Researcher: The target is the pyocin activator protein PrtN.

Target sequence: MARLSRAPIKPASKKLPQTQVLFTHKEKVKKLMKTIDLLLARFGGEPVIPLEIAANYWNFKPDTLKQKIDDGEIRIPYFSLDESSQKARKFILLVDLATLIENKYAAATAKFQDQWAELDAV

Starting minibinder: SDFREIFVLLSALGAVASQPDIDPEVREELYEEFEKAFNEMIKKLSKEELEIMLDLISVFRRRVHRNPDKVDEEAIKFFDELHEEVAKLLKKQ

Modeller: Nothing here is measured in a lab; structures and outcomes alike are computed predictions.

Researcher: Are the binder edits Ala12Ser, Ala15Pro, Leu56Pro and Arg63Glu expected to increase affinity?

Modeller: No, a large decrease is expected, with no reliable pose. Originally, binder Ala12 rests on target Met33, Leu56 on target Leu93, and Arg63 pairs with target Asp96. The prolines probably disrupt helices 1 and 3, and glutamate could repel that aspartate.

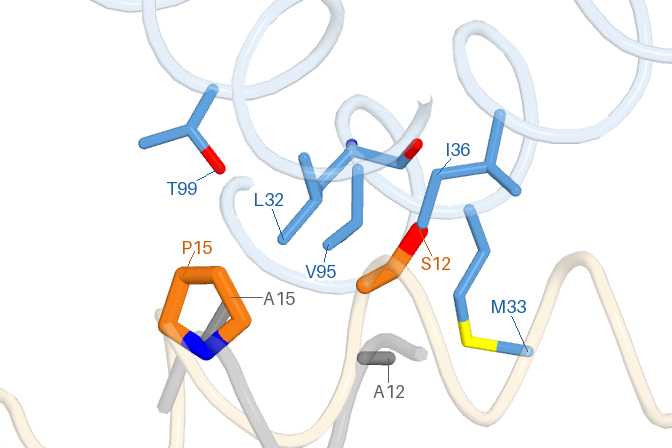
Ala12Ser and Ala15Pro on the earlier pose near target Met33 and Val95, with old side chains gray, new ones orange and target residues blue. The close-ups each come from a single predicted structure, whose polar contacts are dashed; the description keeps to bonds found in a majority of the models.

Researcher: After Val8Ala, Asp23Glu, Glu29Phe and Arg66Lys, does the binder attach better?

Modeller: No, it is predicted to attach far less well. Binder Val8 normally touches target Met33 and Asp37, loop residue Asp23 hydrogen-bonds to target Gln18, and Glu29 pairs with target Lys26. This mutant cannot be placed confidently, so which contacts survive is unknown.

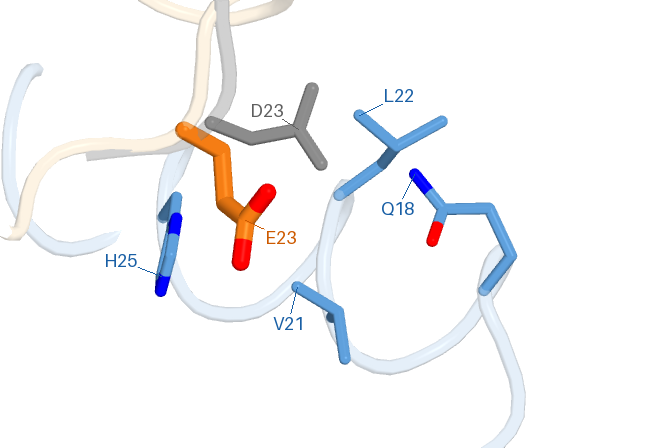
Asp23Glu on the earlier pose, beside target Gln18, Leu22 and His25.

Researcher: Are Ser11Arg, Glu29Lys, Leu30Gly and Arg63Lys likely to strengthen binding?

Modeller: No, they are predicted to weaken it greatly, leaving no dependable pose. Binder Ser11 fits against target Ile36 and Val95, a nonpolar spot that may not accommodate arginine. Glycine also removes the side chain covering target Val29 and could loosen helix 2.

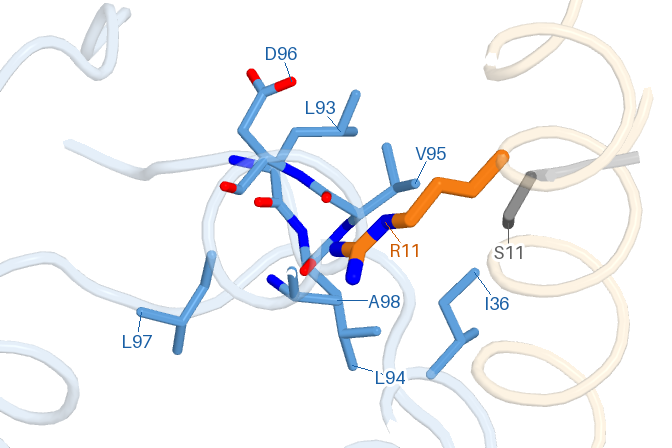
Ser11Arg on the earlier pose, near target Ile36 and Val95.

Researcher: Is binding better after Phe7Met and Ala15Lys, or not?

Modeller: Better, yes, as predicted, and this mutant becomes the running best. In helix 1, Ala15 only grazes the target, whereas Lys15 lies along target Val95 and Thr99 and forms a salt bridge with Asp96. Met7 keeps the contact with target Pro47 but gives up Leu40. Lysine's nonpolar stem and charged tip plausibly suit this patch, though neither edit is tested alone.

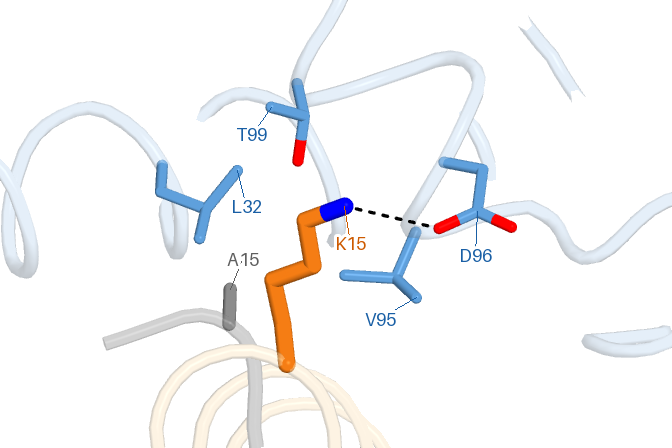
Ala15Lys beside target Val95, Asp96 and Thr99.

Researcher: Do Ala12Phe and Arg62Leu compromise recognition of the target?

Modeller: Yes, predicted recognition is severely compromised. Phe12 reaches beyond target Met33 to Val29, Leu32 and Ile36, but Leu62, in helix 3, loses arginine's salt bridge to target Glu83 and hydrogen bond to the target Ser80 backbone. Those losses may outweigh the extra packing, or the ring may be too bulky.

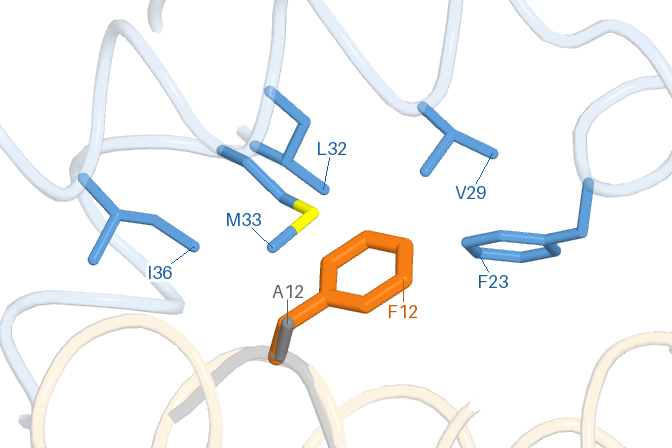
Ala12Phe near target Val29, Leu32, Met33 and Ile36, with the old binder laid onto the new pose.

Researcher: Are Ala12Gly, Glu29Asp, Leu56Tyr and Arg63Pro expected to raise affinity?

Modeller: No, a large drop is expected, and the pose is uncertain. Binder Leu56 sits against target Pro47 and Val48, where tyrosine may be crowded. Proline removes the charge that pairs with target Asp96 and probably distorts helix 3.

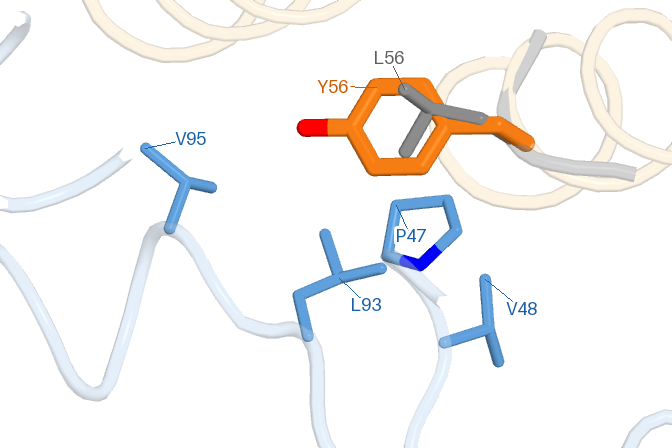
Leu56Tyr on the earlier pose, near target Pro47, Val48 and Leu93.

Researcher: Are Leu9Thr, Ala12Val, Val16Tyr and Glu48Lys likely to tighten binding?

Modeller: Yes, tighter binding is predicted, and all four edits join the running best. Val12 adds target Leu32 to its Met33 contact, and Tyr16 covers target Val29 and Leu32 where valine hardly reached. Thr9 eases off target Met33, and position 48 stays out of contact. Fuller coverage of this hydrophobic target helix is the likeliest explanation.

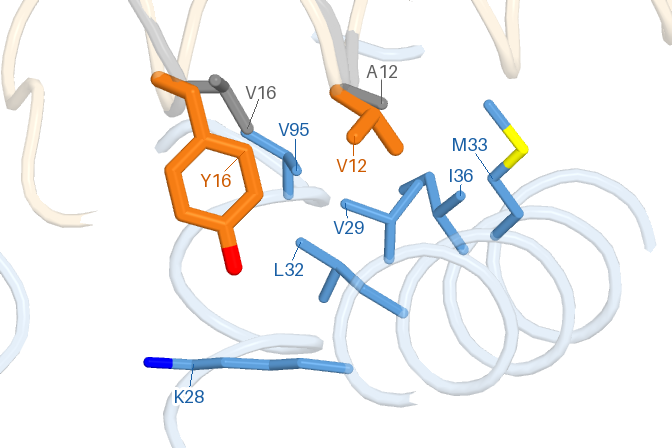
Ala12Val and Val16Tyr near target Val29, Leu32 and Met33, with the old binder laid onto the new pose.

Researcher: Is binding better after Lys15His, Glu25Trp, Asn39Trp and Leu89Asn?

Modeller: Not better; it is predicted to be about unchanged, so the running best stays. His15 touches target Val95 and Thr99 like Lys15, which by now lacks a steady salt bridge. Trp25 trades target Leu22 for Pro11, Leu16 and Pro17, Trp39 settles on target Ala2, Arg3 and Leu4, and Asn89 lets go of target Ala2. The added aromatic packing brings no net gain.

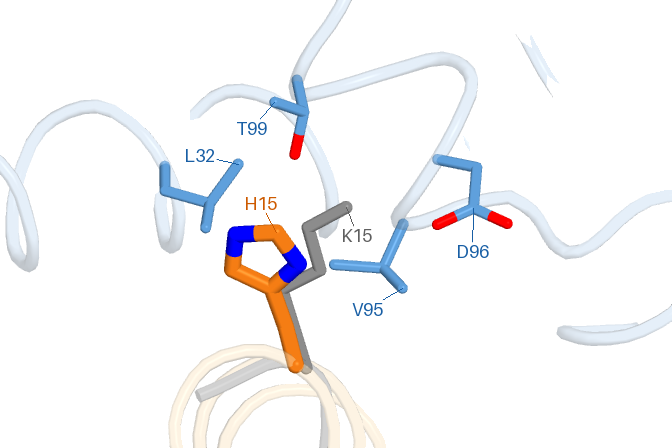
Lys15His beside target Val95, Asp96 and Thr99.

Researcher: Do Arg4Met, Ile6Gly, Glu74Lys and Glu81Arg compromise recognition?

Modeller: Yes, heavily, in the prediction. Met4 still touches target Leu40 but cannot keep arginine's salt bridge to target Asp37. The other edited positions have little or no target contact, though glycine may destabilize helix 1. Farther away, binder Asp23 and Glu29 also lose contacts.

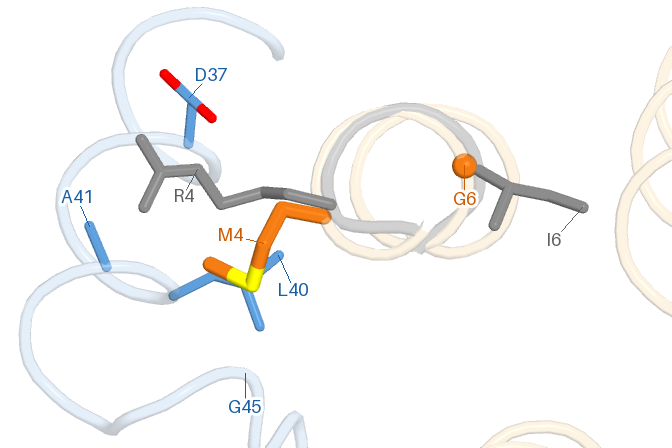
Arg4Met and Ile6Gly, with target Asp37, Leu40 and Gly45.

Researcher: Is affinity expected to increase with Val12Ile, Glu32Gln, Glu35Trp and Phe78Asp?

Modeller: No, a decrease is expected. Ile12 gains target Ile36, but Trp35 forfeits a salt bridge to target Arg6, and Asp78, in helix 4, loses phenylalanine's packing against target Leu4 and Arg6. A looser hold on the target's N-terminal stretch may be responsible.

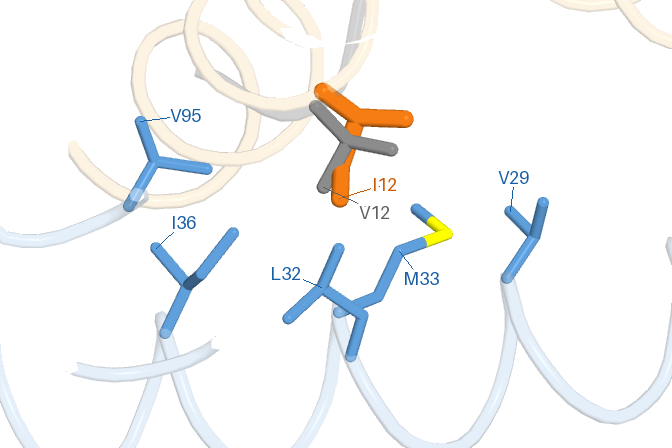
Val12Ile among target Leu32, Met33 and Ile36.

Researcher: After Tyr16Arg, Leu56Trp, Arg62Tyr and Asp72Phe, does the binder attach better than before?

Modeller: No, modelled attachment is much poorer, without a trustworthy pose. Arginine brings charge to where Tyr16 covers target Val29 and Leu32, tryptophan may overfill leucine's place at target Pro47 and Leu93, and Tyr62 cannot form a salt bridge with target Glu83. Any of these could contribute.

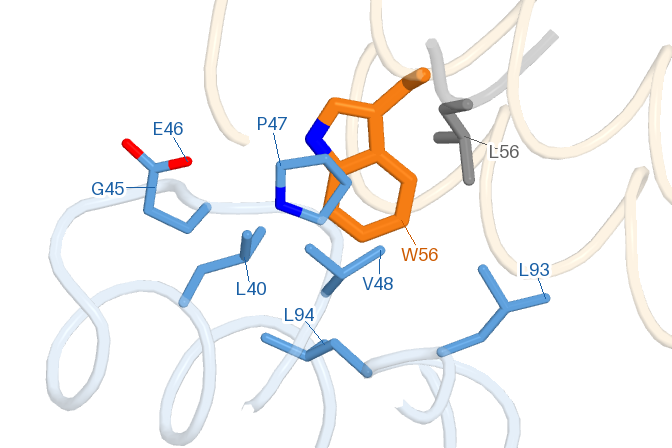
Leu56Trp on the earlier pose, near target Pro47, Val48 and Leu93.

Researcher: Are Arg4Lys and Glu28Gln likely to strengthen binding?

Modeller: No, they are predicted to be about neutral and are not kept. Lys4 preserves the salt bridge to target Asp37, suggesting that either positive side chain serves. Gln28 loses glutamate's contacts with target Arg6, Pro8 and Ile9, which therefore seem dispensable.

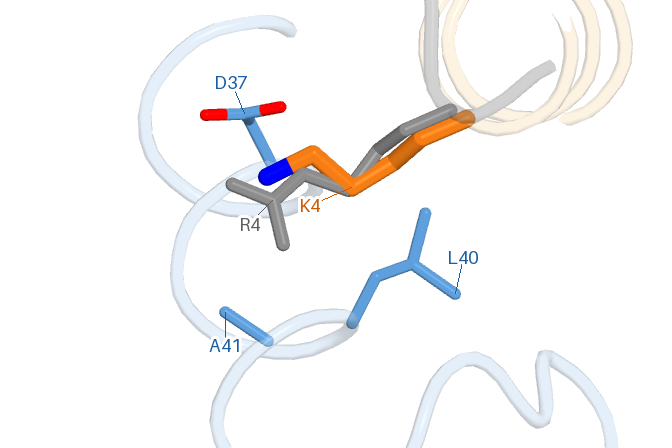
Arg4Lys beside target Asp37, Leu40 and Ala41.

Researcher: Is binding better after Val12Thr, Tyr31Arg, Arg62Ala and Arg63Gly, or not?

Modeller: It is not; predicted binding is worse. The more polar Thr12 keeps target Met33 but loses Leu32, and Arg31 gives up tyrosine's packing against target Arg6 and Ile9. Helix 3 also loses its salt bridges to target Glu83 and Asp96, so the cost may be shared.

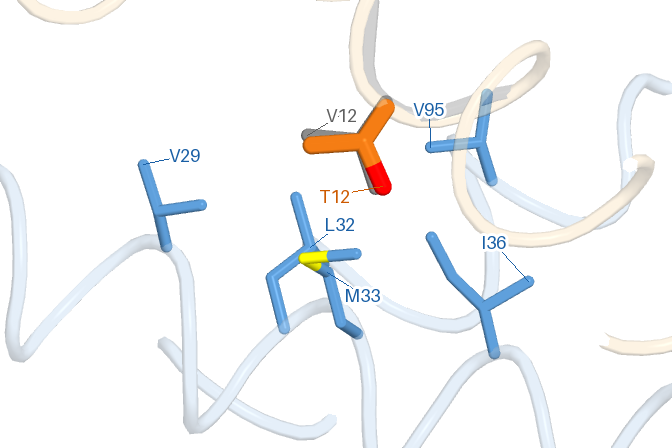
Val12Thr near target Leu32 and Met33.

Researcher: Do Phe34Val, Val59Phe, Arg63Lys and Phe78Val compromise recognition?

Modeller: Yes, computed recognition falls sharply. Neither new valine reaches target Leu4 as the phenylalanines do, and Lys63, despite its charge, loses target Asp96 and Leu93. Phe59 meets target Phe79 and Leu93 just as valine does. Reach and shape appear to matter alongside chemical class.

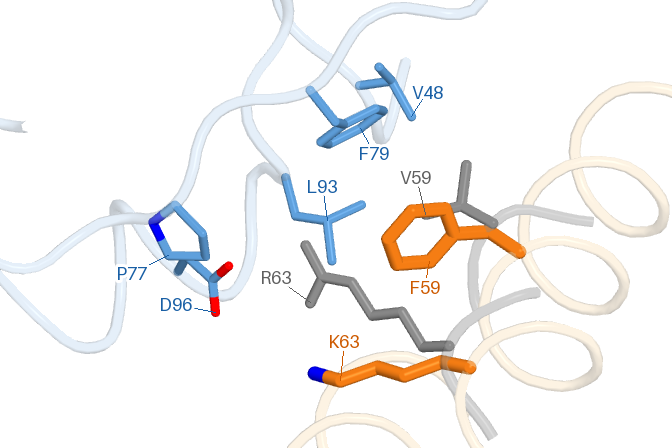
Val59Phe and Arg63Lys, with target Phe79, Leu93 and Asp96.

Researcher: Are Ser11Ala, Arg27Trp, Glu35Asp and Phe38Tyr expected to increase affinity?

Modeller: No, it is expected to fall. Ala11 retains target Val95, Tyr38 retains target Leu4, and Trp27 makes no lasting contact. The shorter Asp35 loses glutamate's hold on target Leu4 and Arg6, a plausible cause, although contacts also shift at binder Met7, Tyr16 and Ile22.

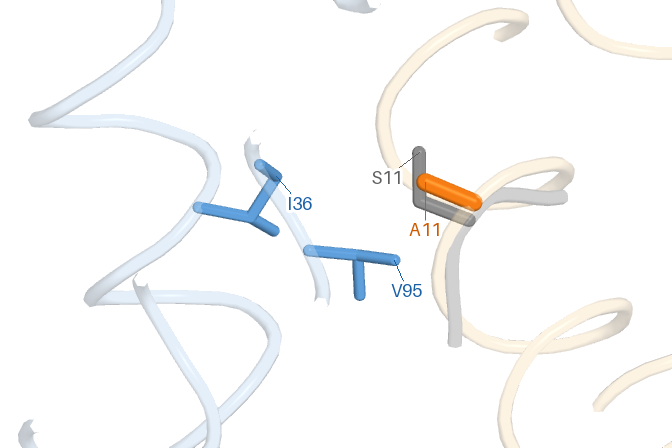
Ser11Ala beside target Ile36 and Val95.

Researcher: With Glu25Asp, Asn39Asp, Lys43Glu and Glu81Arg, does the binder attach better?

Modeller: No, it is predicted to attach about as before, and the running best stands. Asp25 draws back from target Leu22, while the other positions only brush the target's N-terminal stretch to begin with. These look like tolerant sites at the rim.

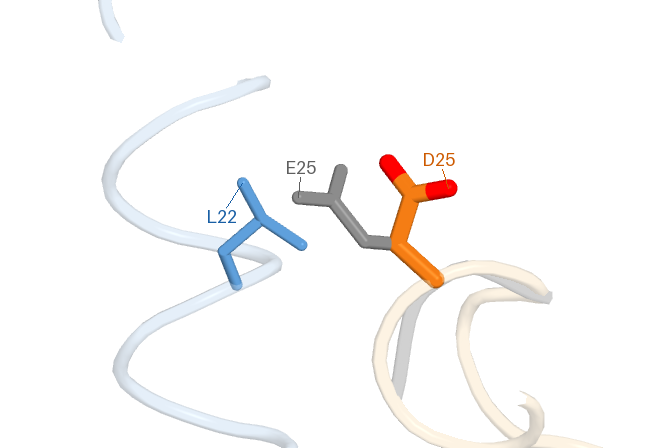
Glu25Asp beside target Leu22.

Researcher: Are Met7Ala, Tyr31Glu, Ile42Phe and Asp72Met likely to strengthen binding?

Modeller: No, weaker binding is predicted. Ala7 scarcely reaches target Pro47, and Glu31 loses the ring that lies against target Arg6 and Ile9. Binder positions 42 and 72 have little contact to lose, so the missing packing at 7 and 31 is the likelier cause.

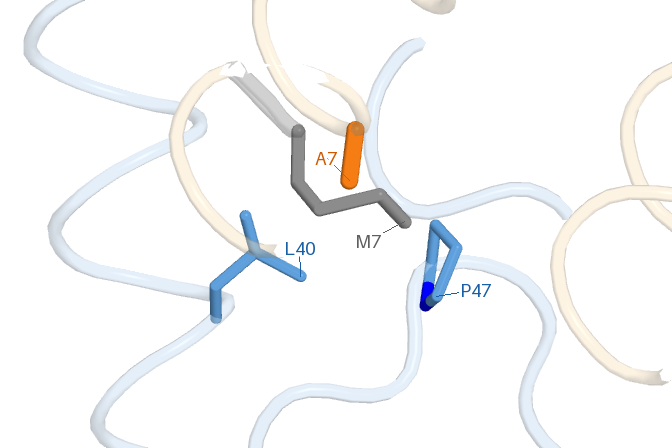
Met7Ala near target Leu40 and Pro47.

Researcher: Is binding better after Glu25Lys and Glu29Ser?

Modeller: Not better; modelled binding is about the same, and neither edit is kept. Lys25 only skims target Leu22, and Ser29 drops the salt bridge to target Lys26. That pair apparently contributes little, as is common when water competes for charged groups.

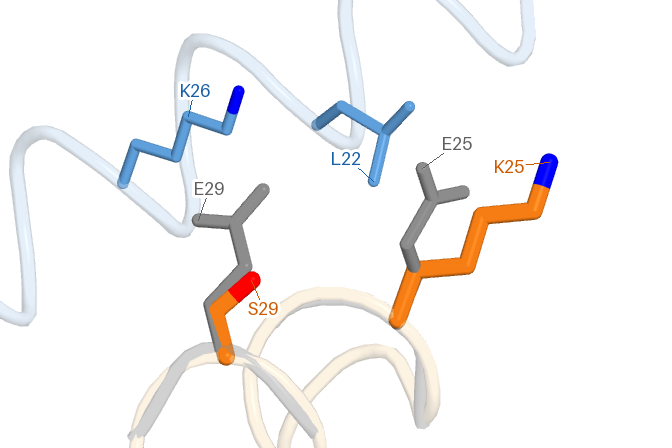
Glu25Lys and Glu29Ser, with target Leu22 and Lys26.

Researcher: Do Phe34Tyr and Glu74Asp compromise recognition?

Modeller: Yes, predicted recognition suffers. The local contacts do not explain it: Tyr34 still touches target Leu4, and Asp74 gains a salt bridge to target Arg6. Contacts lost elsewhere, including binder Leu30 with target Val29 and binder Leu56 with target Leu93, may reflect a shifted fit.

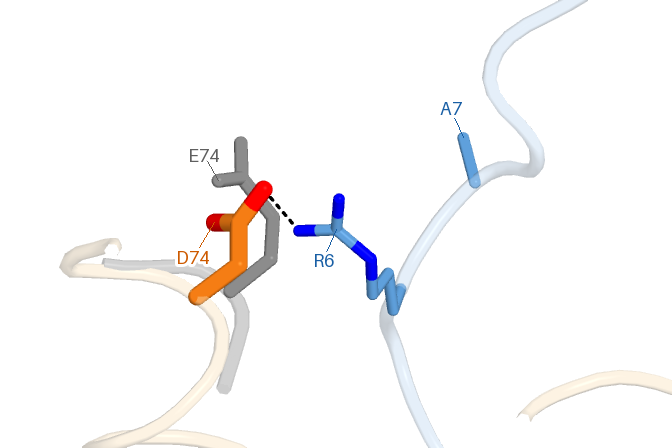
Glu74Asp beside target Arg6 and Ala7.

Researcher: Which design is best overall?

Modeller: The one carrying Phe7Met, Leu9Thr, Ala12Val, Ala15Lys, Val16Tyr and Glu48Lys. It is predicted to bind far better than the start, with a confidently modelled interface.

Final sequence: SDFREIMVTLSVLGKYASQPDIDPEVREELYEEFEKAFNEMIKKLSKKELEIMLDLISVFRRRVHRNPDKVDEEAIKFFDELHEEVAKLLKKQ

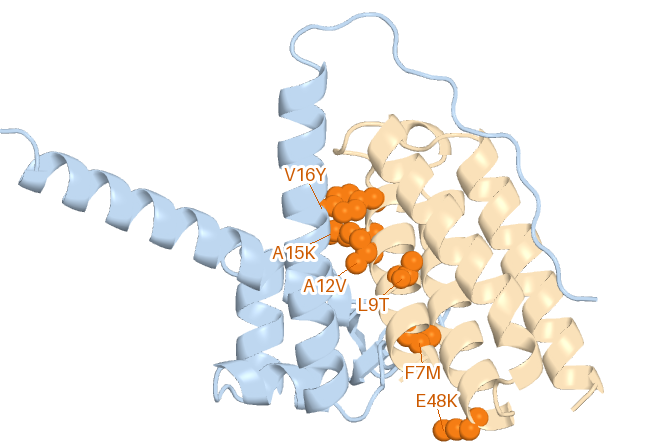
The final complex, with the target pale blue, the binder pale orange and side chains that differ from the start as orange spheres.

Researcher: What does this target want from a binder?

Modeller: The edits come in groups, so individual roles are inferred. The predictions favor a helix 1 that covers target Val29, Leu32, Met33 and Ile36 with binder Val8, Val12 and Tyr16. They also favor a positive residue at binder position 4 for target Asp37, a sizeable nonpolar one at 7 for target Pro47, and enough length at 15 to reach target Val95 and Thr99.

On helix 3, they favor leucine at 56 against target Pro47 and Leu93, and arginines at 62 and 63 for target Glu83 and Asp96. Binder Tyr31, Phe34, Glu35 and Phe78 hold the stretch containing target Leu4, Arg6 and Ile9.

They disfavor proline or glycine in the helices, large rings at binder position 56, and shorter side chains around target Leu4. Binder positions 25, 29 and 39 can tolerate change, and extra contacts alone do not ensure better predicted binding.